# Nanobody variants against a HIT domain-containing protein from Paenalcaligenes

Target: MFELHPALQADTFFLGQLELCDVLLNNNSSYLWVILVPRRAEIREIYELSLTDQQQLMMECSHVSEKLARYSTANKMNLAAFGNQVPQLHLHIIARHHVDPAWPQPAWLNLATQPYERQKAQALLQDLRQLLGV

Starting nanobody binder, numbered sequentially rather than by an antibody scheme: QVQLVESGGGLVQPGGSLRLSCAASRSIDSINAMGWYRQAPGKERESVASHVVGLPPLYADSVKGRFTISRDNAKNTVYLQMNSLKPEDTAVYYCTTYDKGLNEHSWGQGTQVTVSS

Predicted structure:
């Protein structure tokens, strides 16, 4: 049975579901940062997915990436999969701006986390659900 | 199409202030991202300030503490307040927006800022 890892639940807001992936907003307002989690049990790595699911995963990553890039006027999009602490397969999609705090370094290196303010988070979640079709 | 028109540029002495305005031809209520870029002669265009609604505004290191991006929806205008201006701030400044309701990116024509003694 697929279950979203507790750490992913704790550190994010649930946006909704695409065909394959749960879509999460990372609770760090320093970046517009979405996470996709394929809803397949016991999957740790992309190569463990069926070929069809691998293709679907890439299509969903591309869809989300394009929508976020337009929404945020990003200078660049980053796509990453790591998972050294949370082994459940999840893909990070991060809008990058030349003026963002870590530019040009990876956003995921031990930077200070700034949680969203509650009202701003709720408004952003509404926008992103409409934007992403979730 | 939304048109953006920048104004408020001009000649100013070092240490002075200017407020740039970016007037939109339509309501900006659905603008969810806005920014200011600048381009000095012979240099590449660079981001100066960026704001995605829901996130904190971001600034280039060279202008942090001196420049502030803001907006006034009643006036359909985006602003850049520029304080403590330096000669290296001399550039053409461009406003940009993304309207989520229209799914539309827009750029202004630019306004010249010259900081000189």
């Amino acid at each position: 049975m697929f279950e979203l890892h507790p750490a992913l639940q704790a550190d994010t807001f649930f946006l909704g579901q695409l065909e394959l992936c749960d879509v999460l907003l990372n609770n760090n307002s320093s970046y517009l940062w979405v996470i996709l989690v394929p809803r397949r049990a016991e999957i740790r790595e992309i190569y463990e997915l069926s070929l069809t699911d691998q293709q679907q995963l890439m299509m969903e990553c591309s869809h989300v990436s394009e929508k976020l890039a337009r929404y945020s006027t990003a200078n660049k999009m980053n796509l990453a999969a790591f998972g050294n602490q949370v082994p459940q397969l999840h893909l990070h999609i991060i809008a990058r701006h030349h003026v963002d705090p870590a530019w040009p370094q990876p956003a995921w290196l031990n930077l200070a986390t700034q949680p969203y303010e509650r009202q701003k988070a709720q408004a952003l979640l509404q926008d992103l659900r409409q934007l992403l079709g979730v | 199409q939304v048109q953006l028109v920048e104004s408020g540029g001009g000649l100013v002495q070092p240490g002075g202030s200017l407020r740039l305005s970016c007037a939109a031809s339509r309501s900006i209520d659905s603008i969810n991202a806005m920014g200011w870029y600048r381009q000095a002669p012979g240099k590449e265009r660079e981001s100066v300030a960026s704001h995605v609604v829901g996130l904190p505004p971001l600034y280039a290191d060279s202008v942090k503490g001196r420049f502030t991006i803001s907006r006034d929806n009643a006036k359909n205008t985006v602003y850049l307040q520029m304080n403590s201006l330096k000669p290296e701030d001399t550039a053409v400044y461009y406003c940009t927006t993304y309207d989520k309701g229209l799914n539309e990116h827009s750029w202004g024509q630019g306004t010249q800022v010259t900081v000189s003694s």

All structures and effects on binding described here are computed predictions, not measurements.

## Variant 1

Q: Is the Y98R variant predicted to weaken or strengthen the binder's association with the target?

A: It is predicted to weaken it greatly. In the binder's CDR3, Y98 rests against target R70 and Y71. Arginine keeps these contacts, adds target T73 and hydrogen-bonds to the R70 backbone, but it also puts a positive charge beside that of R70. Repulsion is a likely cost. The starting design remains the incumbent, the best so far.

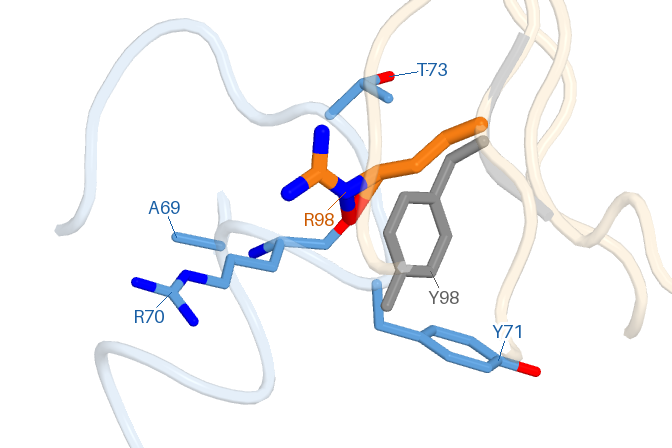
Y98R with target R70, Y71 and T73, showing the old side chain in gray, the new in orange and target residues in blue. The close-ups each come from a single predicted structure, whose polar contacts are dashed; the text counts only contacts that most of the models share.

## Variant 2

Q: In which direction does predicted affinity move with V53P?

A: It stays about level. V53 in CDR2 only grazes target Y71 and L124. The proline's backbone forms a hydrogen bond with Y71, while binder N32 loses its own to that residue, so gains and losses may cancel. V53 stays.

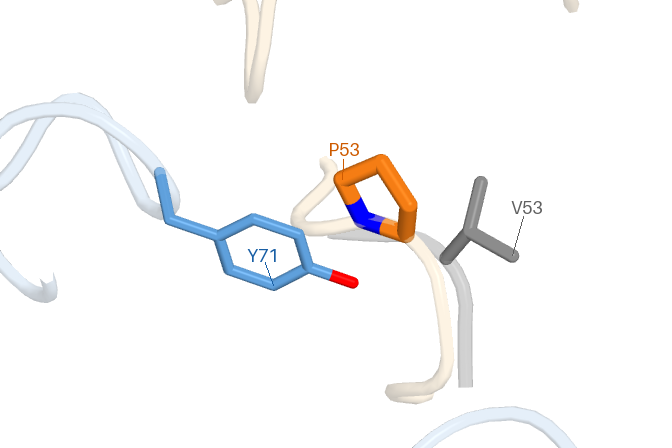
V53P beside target Y71.

## Variant 3

Q: What is G54I expected to do to binding?

A: It should impair binding. G54 in CDR2 scarcely reaches target Y116 and K120. Isoleucine lies against target A123, L124 and D127, but neighbouring binder L55 loses target S29 and Y31. The branched, oily side chain may suit this partly charged helix poorly and unsettle its neighbour. It is not kept.

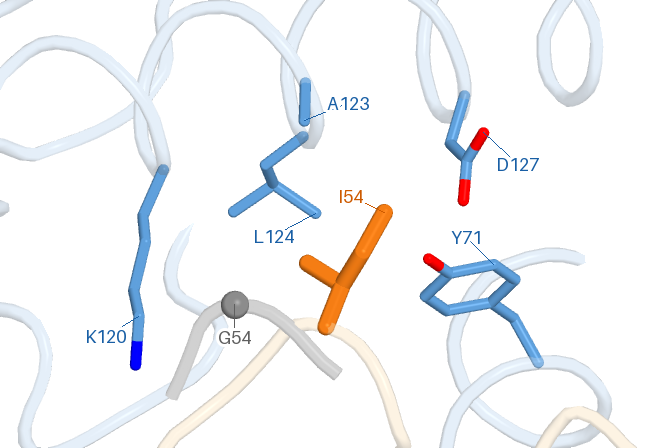
G54I with target A123, L124 and D127.

## Variant 4

Q: Might the K100R variant be expected to bind more poorly?

A: Yes, poorer binding is expected. K100 in CDR3 touches target Y71 and D127, forming a salt bridge with the latter. Arginine keeps the bridge and adds a hydrogen bond to target Q130, but packs less against D127, and binder H105 loses target R70. The extra polar bond evidently does not compensate, and K100 stays.

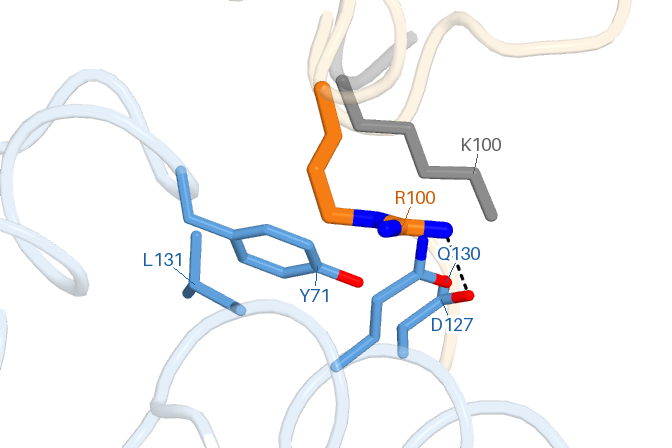
K100R with target Y71, D127 and Q130.

## Variant 5

Q: Will L102I let the binder engage the target more strongly in the model?

A: No, about as strongly. Neither leucine nor isoleucine makes a lasting target contact from this CDR3 position, which probably explains the indifference. The incumbent stands.

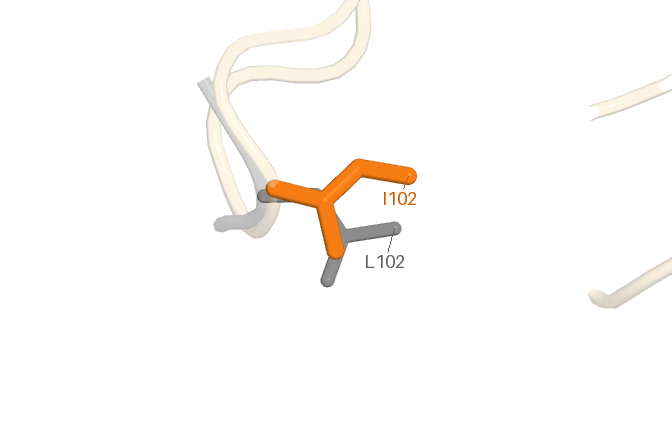
L102I, with no target residue near enough to draw.

## Variant 6

Q: Does S50I weaken or strengthen the modelled association?

A: It does neither appreciably. S50 in CDR2 brushes target H97 and V99, and isoleucine fills out both contacts. However, binder A33 loses target S72, and binder framework residue Y37 loses its hydrogen bond to target N75, perhaps offsetting the gain. S50 stays.

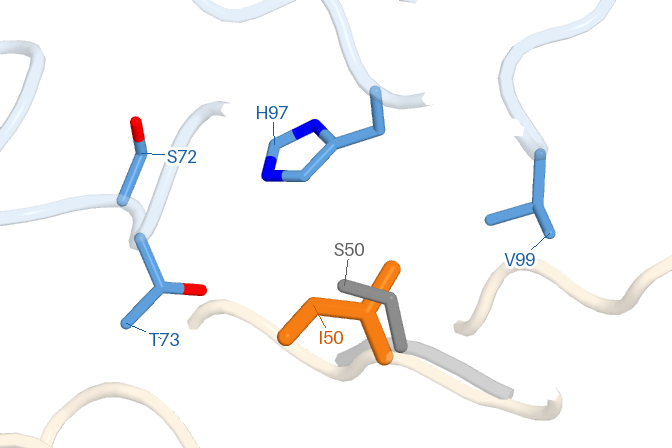
S50I with target H97 and V99.

## Variant 7

Q: Which way does computed affinity move with V53I and Y98W together?

A: Downward. I53, like valine, only skims target Y71 and L124. W98 retains target R70 and Y71 and adds T73, while binder H105 loses both R70 and T73. The larger ring may displace H105, but neither substitution is tested alone, so the blame is uncertain. Both are dropped.

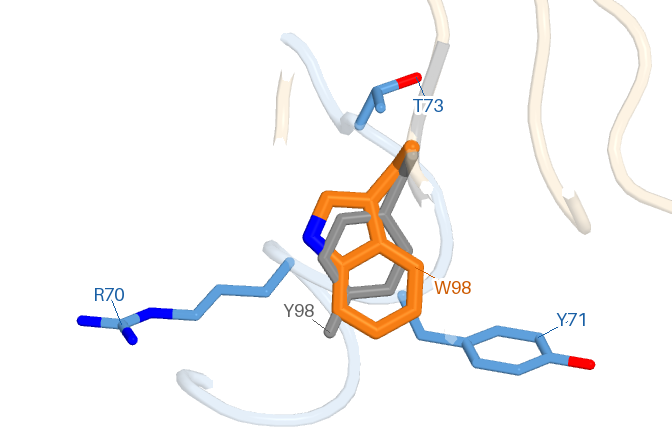
Y98W with target R70, Y71 and T73.

## Variant 8

Q: What does A33V do to predicted binding?

A: It enhances it. In CDR1, A33 sits against target S72, whereas valine meets the ring of target Y71. Binder N32 moves its hydrogen bond from the Y71 backbone to target D127, binder V53 gains target A123, and binder Y37 loses its bond to target N75. A slightly larger hydrophobic group plausibly fits this helix better. This variant becomes the incumbent.

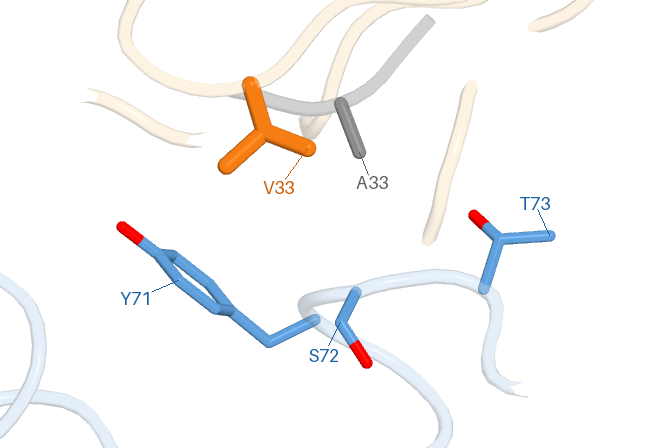
A33V with target Y71 and S72.

## Variant 9

Q: Might the P56A variant be expected to bind more poorly?

A: No, binding should be similar. In the incumbent's CDR2, P56 hardly touches target S29 and Q114. Alanine, which has the backbone NH that proline lacks, settles against S29 and forms a backbone-to-backbone hydrogen bond with it. Binder N32 and V33 also revert to the target's Y71 backbone and S72, respectively. With no net gain, the incumbent stands.

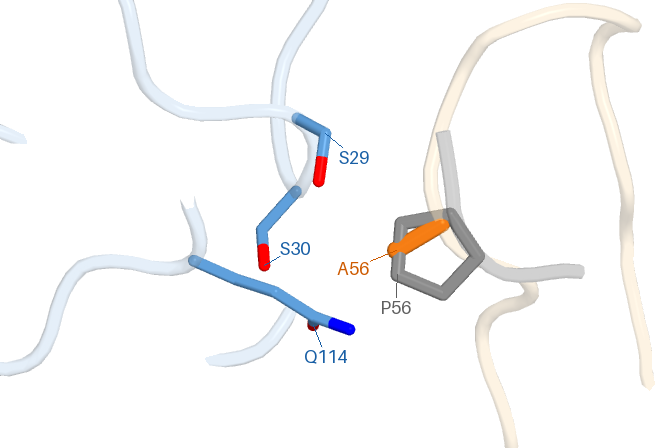
P56A with target S29 and Q114.

## Variant 10

Q: Will P56A with K100Y let the binder engage the target more strongly in the prediction?

A: Yes, more strongly. A56 again bonds to the target's S29 backbone. Y100 gives up the salt bridge with target D127 and lies against target R70, Y71 and L131. The binder shifts, and its N32 and V33 settle on target Y71 and S72. Since P56A alone changes little, the tyrosine probably supplies the gain, its ring covering a largely nonpolar patch. Both substitutions join A33V in the new incumbent.

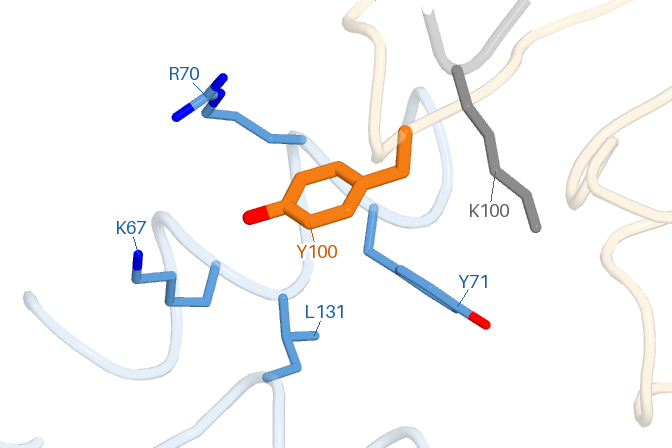
K100Y with target R70, Y71 and L131, the old binder laid onto the new pose.

## Variant 11

Q: Is V33Q predicted to weaken or strengthen the association?

A: To weaken it. Binder V33 now nestles against target S72, whereas glutamine makes only glancing contact with S72 and T73. Although binder V52 gains target Y71, a long polar side chain seems a poor replacement for a compact hydrophobic one. V33 stays.

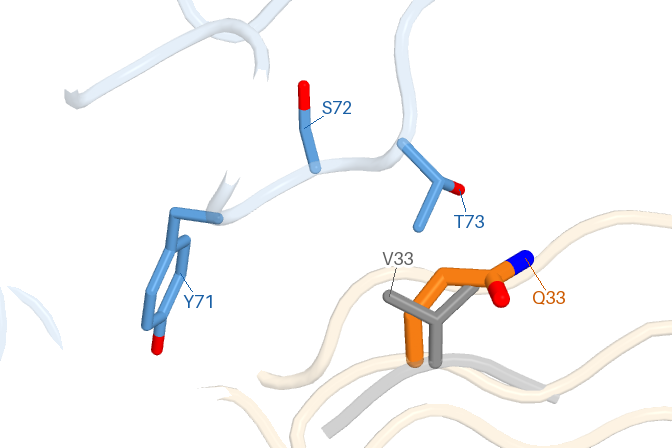
V33Q with target S72 and T73.

## Variant 12

Q: In which direction does predicted affinity move with L55I?

A: Sharply downward. L55 in CDR2 fits among target S29, Y31, L32, Y116 and L124. Isoleucine loses S29 and L124, and binder A56 also loses its packing on S29. The two side chains are similarly hydrophobic, so this pocket appears to select for shape. L55 stays.

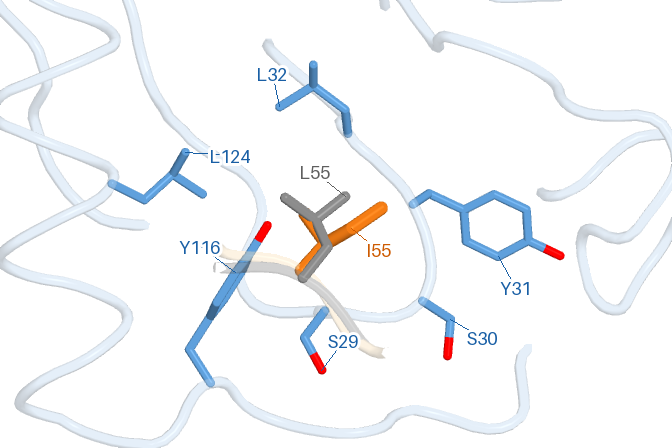
L55I with target S29, Y31, L32, Y116 and L124.

## Variant 13

Q: What is Y59L expected to do to binding?

A: It should leave binding essentially unchanged. At this CDR2 position, tyrosine and leucine both merely graze target V99, so little seems to be at stake. The incumbent stands.

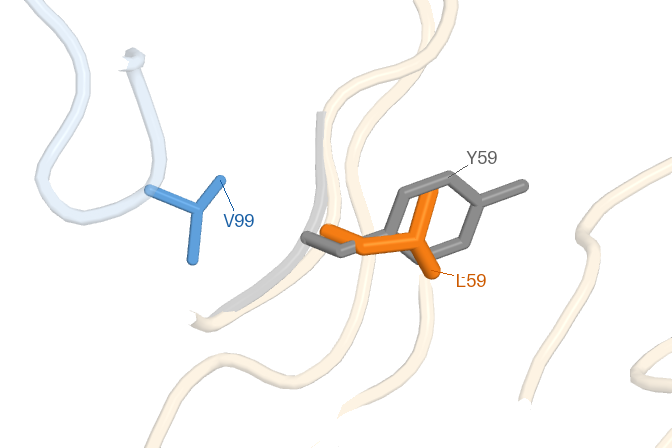
Y59L beside target V99.

## Variant 14

Q: Might the Y100Q variant be expected to bind more poorly?

A: Yes, it should bind less well. Glutamine abandons the tyrosine's contacts with target R70, Y71 and L131, instead hydrogen-bonding to target D127 and touching Q130. The binder shifts, and its N32 also turns to D127. As with lysine and arginine, polar bonding here seems worth less than aromatic packing. Y100 stays.

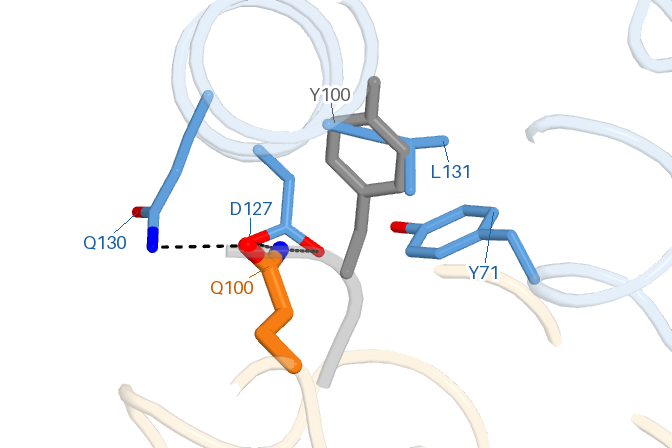
Y100Q with target Y71, D127, Q130 and L131, the old binder laid onto the new pose.

## Variant 15

Q: Will H105F let the binder engage the target more strongly in the model?

A: No, far less strongly. H105 in CDR3 has only a faint contact with target T73, yet with phenylalanine the binder cannot be placed reliably on the target. The contacts do not explain so large an effect. H105 stays.

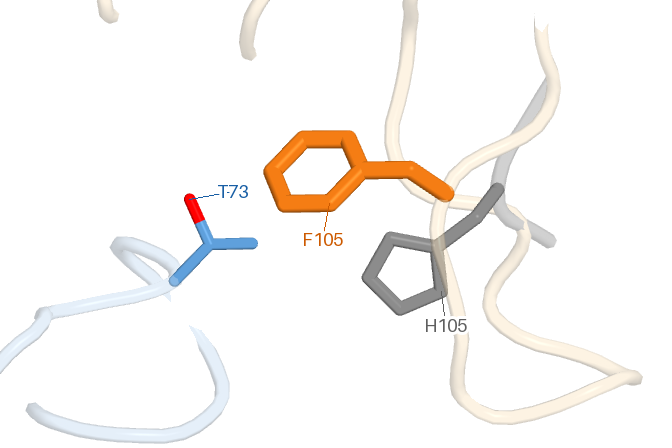
H105F near target T73, the variant laid onto the earlier design's pose.

## Variant 16

Q: Does L55H weaken or strengthen the computed association?

A: It weakens it severely. No dependable binding arrangement emerges, so there are no new contacts to inspect. A flat, polar ring presumably cannot stand in for leucine among target Y31, L32, Y116 and L124. L55 is retained again.

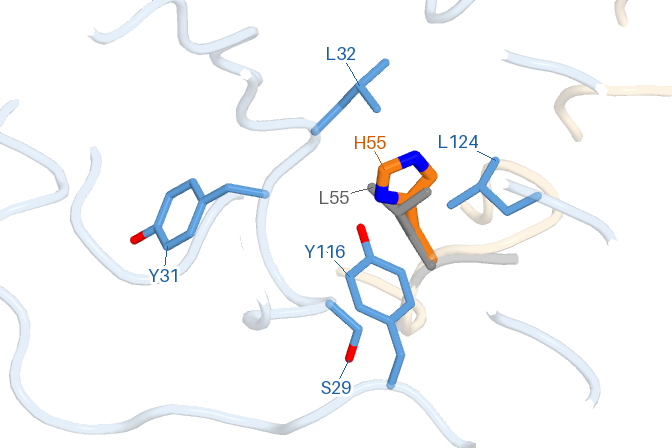
L55H with target Y31, L32, Y116 and L124, the variant laid onto the earlier design's pose.

## Variant 17

Q: Which way does predicted affinity move with L58Q?

A: It hardly moves. L58 in CDR2 lies against target S30, H97, V99 and D100. Glutamine keeps V99 and D100 and hydrogen-bonds to the S30 backbone, while binder Y59 gains a backbone bond with V99. These bonds may balance the packing lost here and at binder L55 and A56. L58 stays.

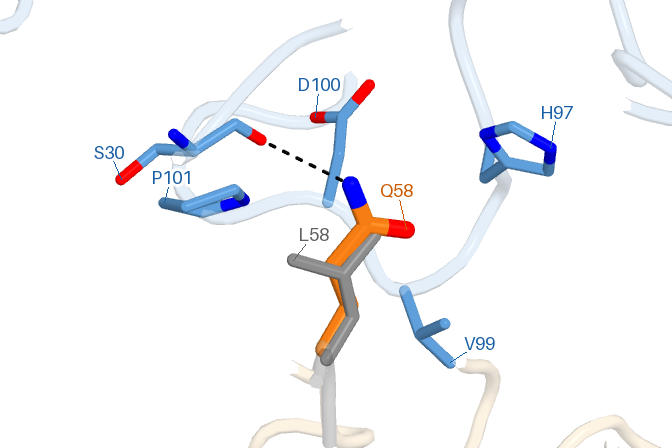
L58Q with target S30, H97, V99 and D100.

## Variant 18

Q: What does G54N do to modelled binding?

A: It enhances it. Binder G54 scarcely meets target Y116 and L124, whereas asparagine rests against K120 and L124. Binder V52 gains target Y71, and binder L55 loses target S29 but keeps Y31, which it lost with G54I. A modest polar side chain may suit this helix better than isoleucine, although the two are tested in different incumbents. G54N is carried forward.

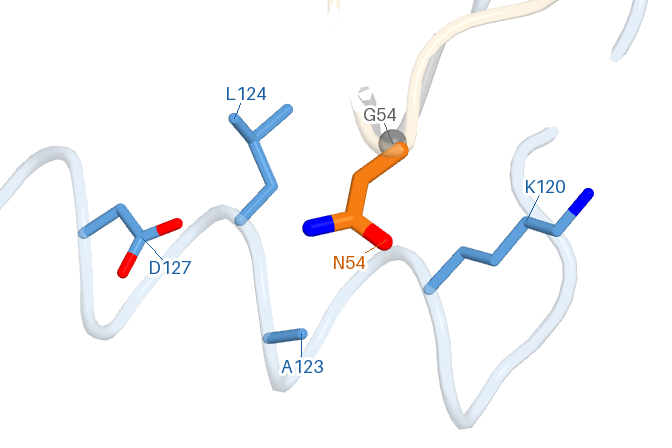
G54N with target K120 and L124.

## The final design

The best design combines A33V, G54N, P56A and K100Y. It is predicted to bind far better than the starting nanobody, with a confidently modelled interface.

Final sequence: QVQLVESGGGLVQPGGSLRLSCAASRSIDSINVMGWYRQAPGKERESVASHVVNLAPLYADSVKGRFTISRDNAKNTVYLQMNSLKPEDTAVYYCTTYDYGLNEHSWGQGTQVTVSS

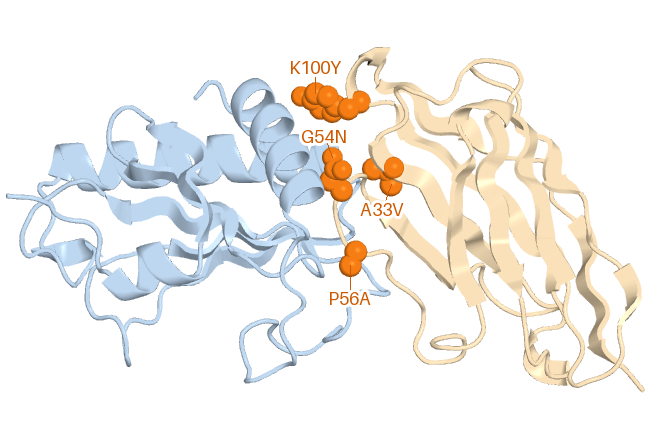
The final complex, with the target in pale blue, the binder in pale orange and side chains that differ from the start as orange spheres.

## What this target wants from a binder

The predictions favor leucine at binder position 55, in the pocket formed by target Y31, L32, Y116 and L124. Beside it, they favor asparagine at 54 against target K120 and L124. Binder A56 bonds to the target's S29 backbone, though it brings no clear gain alone, and position 58 accepts leucine or glutamine against target V99 and D100.

Around target R70 to T73, the predictions favor a compact hydrophobic valine at binder 33, tyrosine at 98, and an aromatic tyrosine at 100 that also reaches target L131. Binder N32 and V52 complete the contact with target Y71. The single substitutions tried at binder 50, 53, 59 and 102 make little difference.

The predictions argue against a positive charge at binder 98 next to target R70, isoleucine at 54, isoleucine or histidine at 55, glutamine at 33, phenylalanine at 105, and trading the ring at 100 for a polar bond to target D127.